The binder covers a surface of Staufen homolog 2 formed by the strands and an adjoining helical edge of a double-stranded RNA-binding domain from zebrafish.

Target sequence: QPSQQLEYLAHIQGFQVQYSDRQTDKEFMTYLTLSPVQMTFHGIGSSIPASHDQAALSALKQLSE

The starting design is a 91-residue minibinder that lays two helices against this surface.

Starting sequence: SRMERALERIREFKERSERRLPENLAEAERNEADALRTAERFAAKDPGATEEDVRAEKEFIRQSYRNLKRWHREQFPRRLPRFIRRALAEA

In silico complex, binder last:
Amino acid sequence: QPSQQLEYLAHIQGFQVQYSDRQTDKEFMTYLTLSPVQMTFHGIGSSIPASHDQAALSALKQLSE
Amino acid sequence: SRMERALERIREFKERSERRLPENLAEAERNEADALRTAERFAAKDPGATEEDVRAEKEFIRQSYRNLKRWHREQFPRRLPRFIRRALAEA
């Protein structure tokens, strides 16, 4: 579960994780922001949990090593 | 010698890190472009969206990716001293 993995990684790095969601009638977009650095990643899905996981996956890929 | 191998590992780490930076920056730029396109697409389907709201959202996206690119540029100085210490300790 990418969102759980990201929240763990952020905790040990000292970052806070904030989600912000937008919706059309069939799609959700999530912005996942790491504070205080203010880096944001996005994800799209058919539900809020799905868009959260896609945003988290994007963050994990970018923050690898 | 052990020292020569340690120096080679340090050189390889530097070269790999320098190669990875452009790749990480390019991925960030692709993701930024996708986020901007997605924000436009969502705004087009939102009757309540104003031009000012969309402009502010896009500026938020641009600033956030400037921060991410800055973070990538700063990671190498943070990781290099630790790698050097480890390589020398093994020598």

All structures and outcomes here come from computation, not from measurement. Each mutant is compared with the baseline, meaning the best design so far.

Could S64L weaken the interaction with the target? Yes, it is predicted to weaken it greatly. Ser64, in the binder's second helix, rests on target Thr40 and hydrogen-bonds to it. Leucine touches Thr40 and Tyr31 but cannot make that bond, and binder Phe60 loses its own contact with Thr40. The spot seems to suit a small polar side chain.

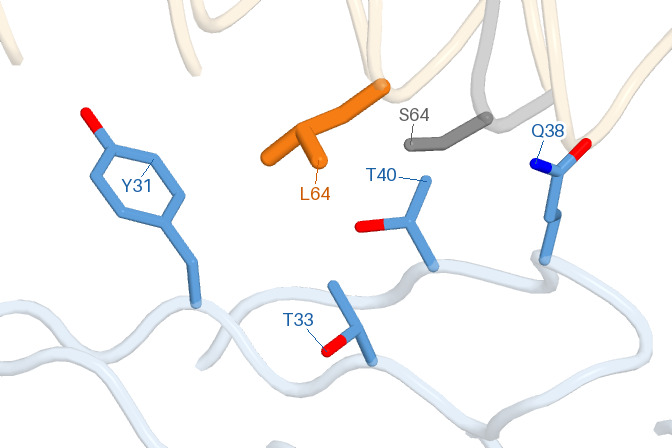
S64L beside target Tyr31 and Thr40, with the old side chain gray, the new one orange and target residues blue. Here and below, any dashes link polar atoms that lie close in one sampled model; only those that persist from model to model count as bonds in the text.

If the F60M mutant were made, would it lose its grip on the target? No, its predicted grip stays about the same. Methionine lies against target Tyr31 and Thr40, as phenylalanine does, which suggests that hydrophobic cover is enough here without a ring.

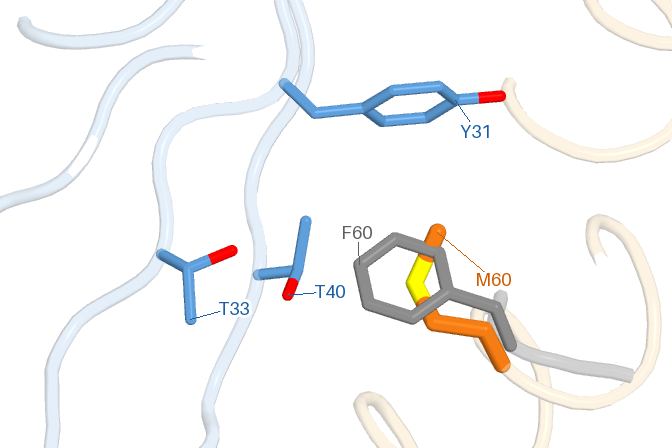
F60M with target Tyr31, Thr33 and Thr40.

Does predicted binding go up, go down or stay flat after I61K? It stays roughly flat. Binder Ile61 leans on target Tyr31, and lysine, with its long hydrocarbon stem, keeps that contact and reaches Thr40. Binder Asp34 and Ala35 let go of target His42 while new contacts form elsewhere, so gains and losses may cancel.

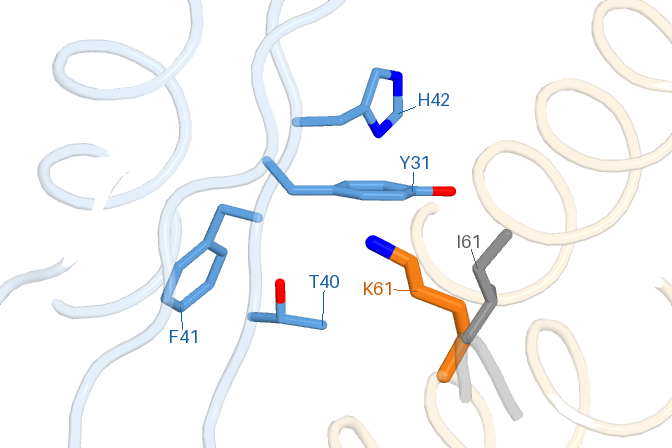
I61K near target Tyr31, Thr40 and His42.

Could F42H weaken the interaction? Yes, the predicted loss is large. Phe42, in the binder's first helix, spreads across target Arg22, Gln23, Thr24, Glu27, Phe28 and Met29. With histidine, the binder has no reliable modelled position on the target. A smaller, more polar ring is probably a poor cover for this patch.

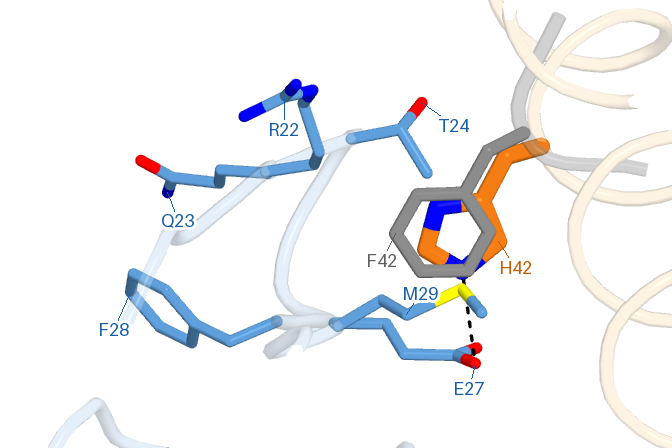
F42H with target Arg22 to Thr24 and Glu27 to Met29.

Would the F42I mutant lose its grip? Yes, its predicted grip loosens sharply. Again the binder cannot be placed with confidence. Isoleucine is hydrophobic but short and branched, so the patch appears to need reach and shape as well as a nonpolar surface.

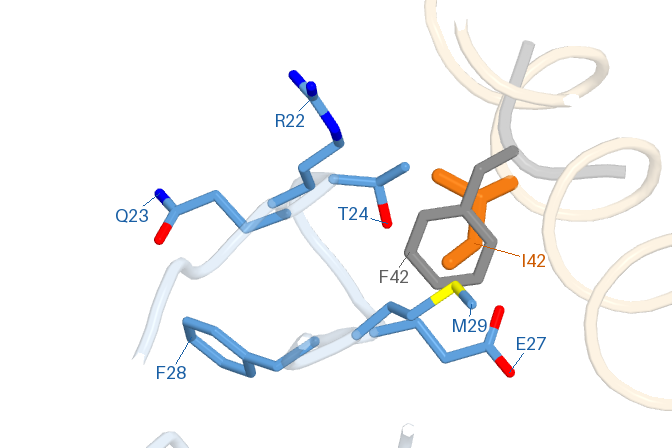
F42I at the patch including target Arg22, Phe28 and Met29.

Up, down or flat: what is predicted for binding after Y65R? Far down. Binder Tyr65 only grazes target Thr40, Phe41 and His42, and arginine makes no lasting contact. Next door, binder Ser64 shifts its hydrogen bond to the backbone of Thr40. These small changes hardly explain the drop, though the ring may help support the binder's own structure.

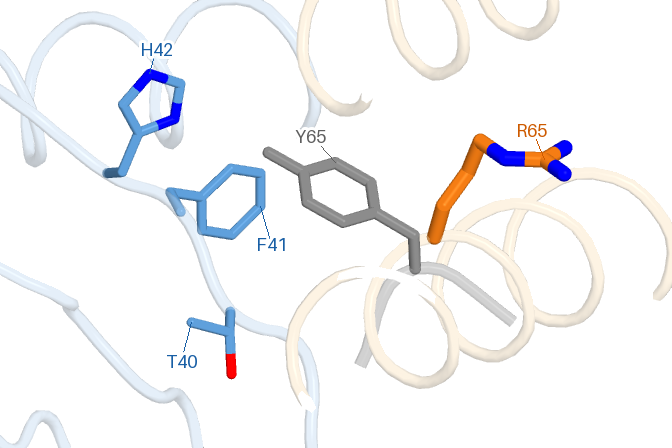
Y65R near target Thr40, Phe41 and His42.

Could K45V weaken the interaction? That is unlikely, as predicted binding stays similar. Valine, near the end of the binder's first helix, touches target Thr24 just as lysine does. The positive charge seems dispensable.

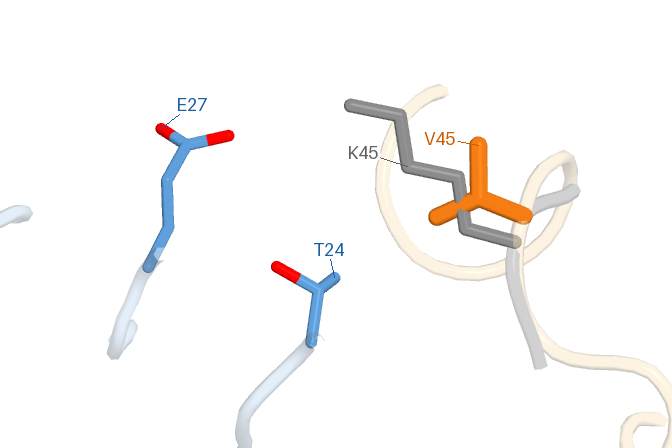
K45V beside target Thr24 and Glu27.

If the W71F mutant were made, would its hold slip? Yes, the predicted hold is much weaker. Binder Trp71 sits against target Met39 and Leu63, and phenylalanine keeps both partners, so no lost contact accounts for the result. The larger double ring presumably fills this hydrophobic site more completely.

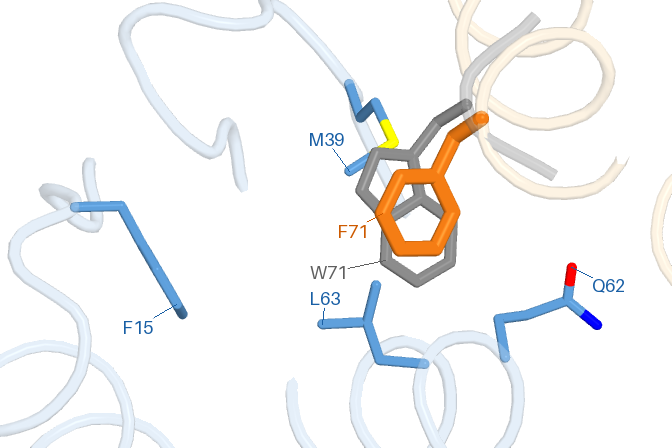
W71F among target Phe15, Met39, Gln62 and Leu63.

Which way does predicted binding move after N24L? Up. Asn24, in the binder's first helix, scarcely reaches target Gln62. Leucine settles against that residue, with a backbone hydrogen bond joining the two, and binder Trp71 gains contact with target Phe15. A nonpolar side chain may seat this end of the binder more snugly by covering the glutamine's carbon stem. N24L joins the baseline.

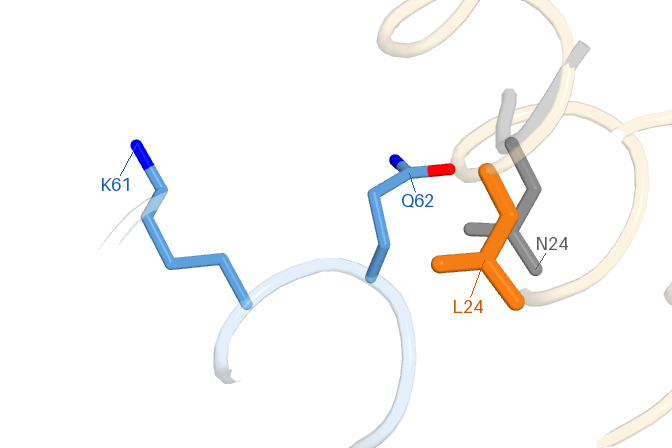
N24L next to target Lys61 and Gln62.

Could T38A weaken the new baseline's interaction? Probably not, since the prediction is about the same. Binder Thr38 touches target Met29 and Ile44, while alanine reaches only Met29. Binder Asp34 also loses target His42, but binder Phe42 picks up Ile44, perhaps making up some of the difference. The swap is not kept.

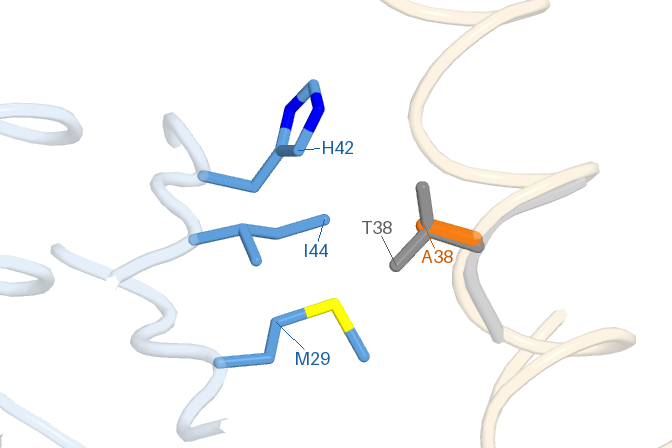
T38A with target Met29, His42 and Ile44.

Would the R2G mutant lose its grip? No, the predicted grip is essentially unchanged. At the very start of the binder's first helix, neither arginine nor glycine has a lasting contact with the target, so the interface has little to lose.

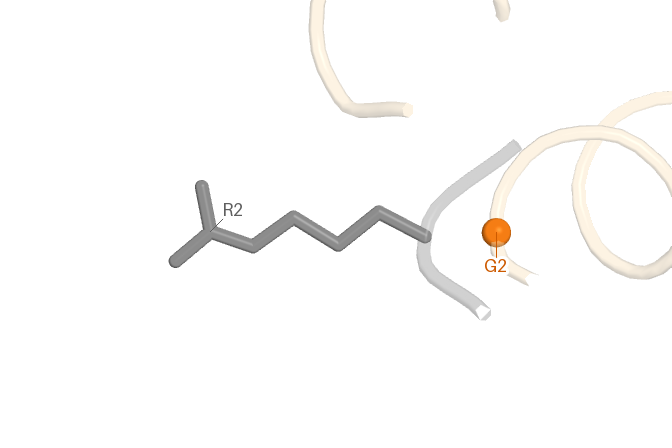
R2G, with no target residue close enough to be shown.

Is predicted binding up, down or flat after L68T? Down, by a wide margin. Leu68, in the binder's second helix, nestles among target Met39, Phe41 and Gln62, whereas threonine keeps only Met39. The hydrogen bond between binder Leu24 and target Gln62 also disappears, as does the contact of binder Trp71 with target Phe15. The shorter, polar side chain likely leaves this site underfilled and unsettles its neighbors.

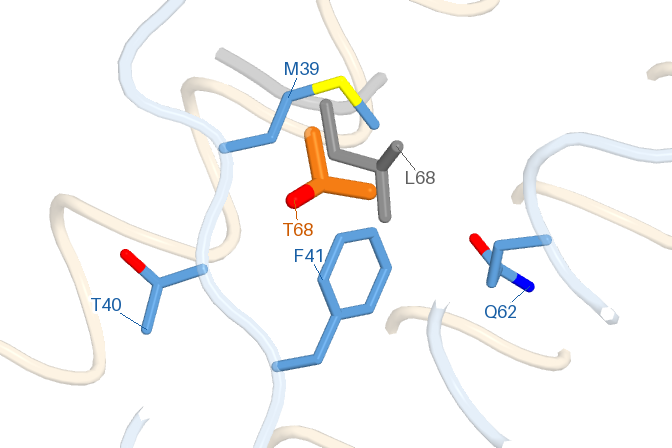
L68T among target Met39, Phe41 and Gln62.

Could I61Y weaken the interaction? Yes, it is expected to. Like the earlier lysine, tyrosine keeps target Tyr31 and adds Thr40. Here, however, binder Phe60 comes away from Tyr31, and binder Glu57 no longer lies against target Arg22. A rigid, bulky ring may crowd its neighbors where a flexible chain can adjust.

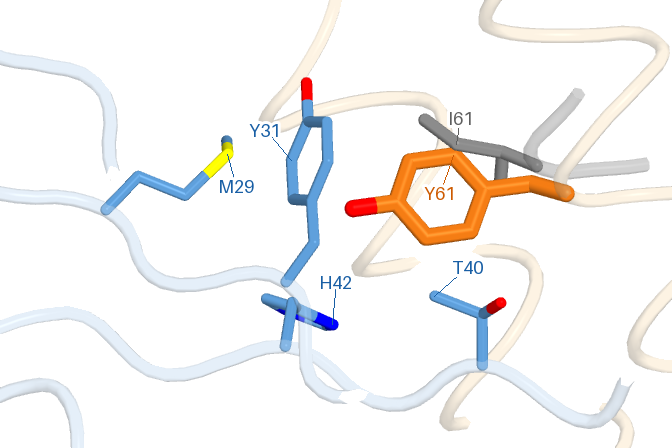
I61Y near target Met29, Tyr31, Thr40 and His42.

If the P81A mutant were made, would it lose its grip? No, its grip is predicted to tighten. Neither proline nor alanine makes a lasting target contact from this position in the binder's second helix, so contacts do not explain the gain. Proline lacks the backbone NH used in helical hydrogen bonding, and alanine may make the helix steadier. The baseline now carries N24L/P81A.

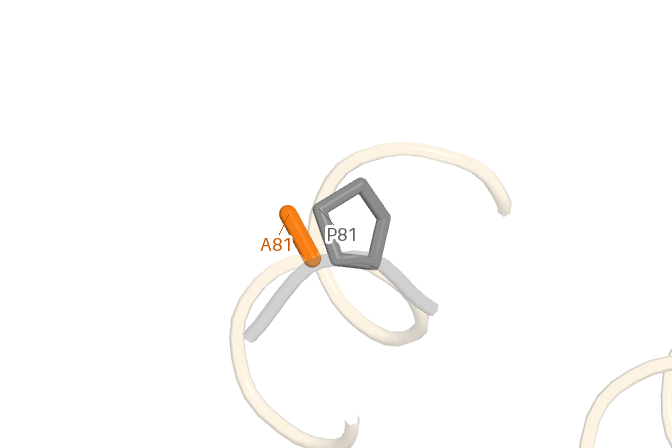
P81A, with no target residue near enough to be drawn.

Up, down or flat: where does predicted binding go after H72Q? Flat. Binder His72 hydrogen-bonds to target Gln62, and glutamine keeps that link while adding one to the same residue's backbone. Meanwhile, the binder's Glu27 loses its bond to Gln62. The polar network seems to be rearranged without a net benefit, and His72 stays.

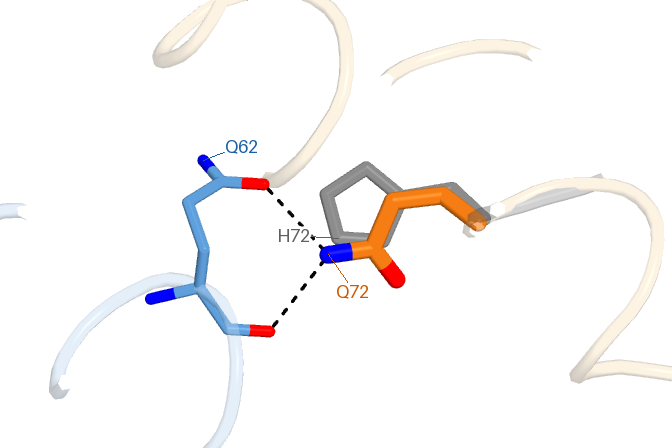
H72Q beside target Gln62.

Could T38A weaken the interaction now that the baseline includes P81A? It is again unlikely, with predicted binding staying similar. As before, alanine keeps target Met29 and gives up Ile44, and binder Asp34 parts from target His42. This time binder Phe42 does not take over Ile44, which suggests that these contacts contribute only modestly.

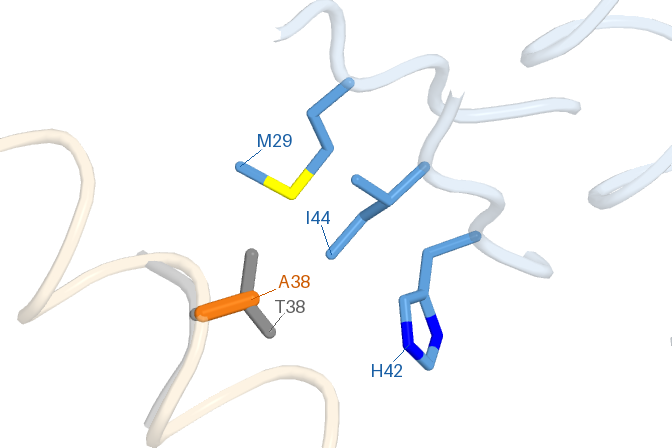
T38A on the N24L/P81A baseline, with target Met29, His42 and Ile44.

Would the F42M mutant lose its grip? Yes, its predicted grip loosens, though less drastically than with histidine or isoleucine on the earlier baseline. Methionine keeps the binder in place and reaches the same target residues as phenylalanine, apart from Phe28. Its long nonpolar chain seems a partial substitute for the broad, flat ring.

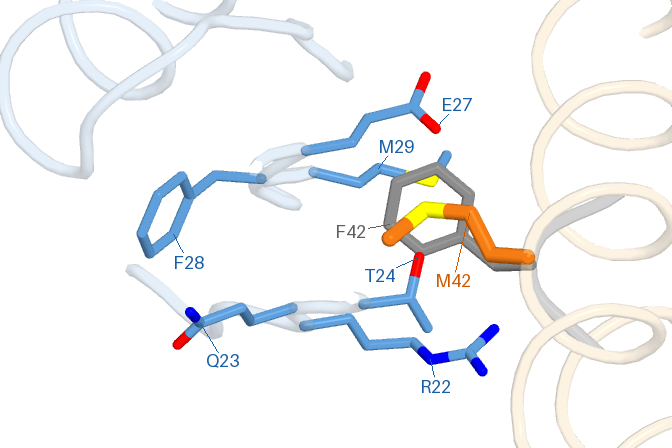
F42M with target Arg22 to Thr24 and Glu27 to Met29.

The best design overall is N24L/P81A, which has a confidently modelled interface and is predicted to bind better than the starting design.

Final sequence: SRMERALERIREFKERSERRLPELLAEAERNEADALRTAERFAAKDPGATEEDVRAEKEFIRQSYRNLKRWHREQFPRRLARFIRRALAEA

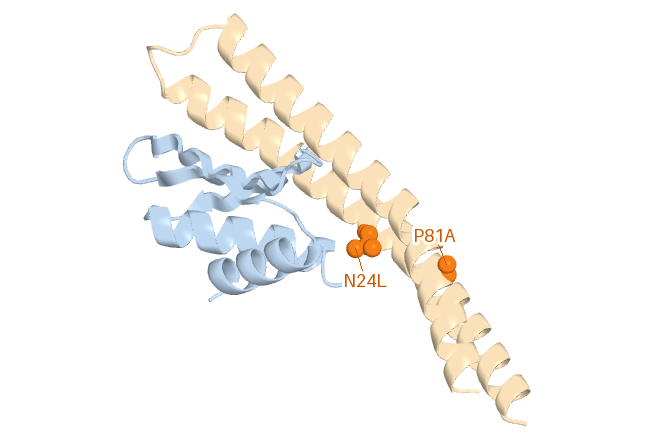
The final complex, with the target pale blue, the binder pale orange and the side chains of Leu24 and Ala81 as orange spheres.

What does this target want from a binder? The predictions favor well-fitted hydrophobic side chains at two sites. On the strand patch from target Arg22 to Met29, binder position 42 does best with phenylalanine. Around target Met39, Phe41, Gln62 and Leu63, the preference is for the binder's Leu68 and Trp71, helped by Leu24 against Gln62. Between these sites, binder Ser64 supplies a small hydrogen-bonding partner for target Thr40. Tyrosine at binder position 65 and alanine at 81 are also favored, possibly for the sake of the binder's own fold.

There is more freedom at binder positions 2, 38, 45, 60 and 72, where the swaps tried make little predicted difference, and position 61 accepts a flexible lysine. The predictions argue against smaller or more polar side chains at binder positions 42, 68 and 71, leucine at 64, arginine at 65 and a bulky ring at 61.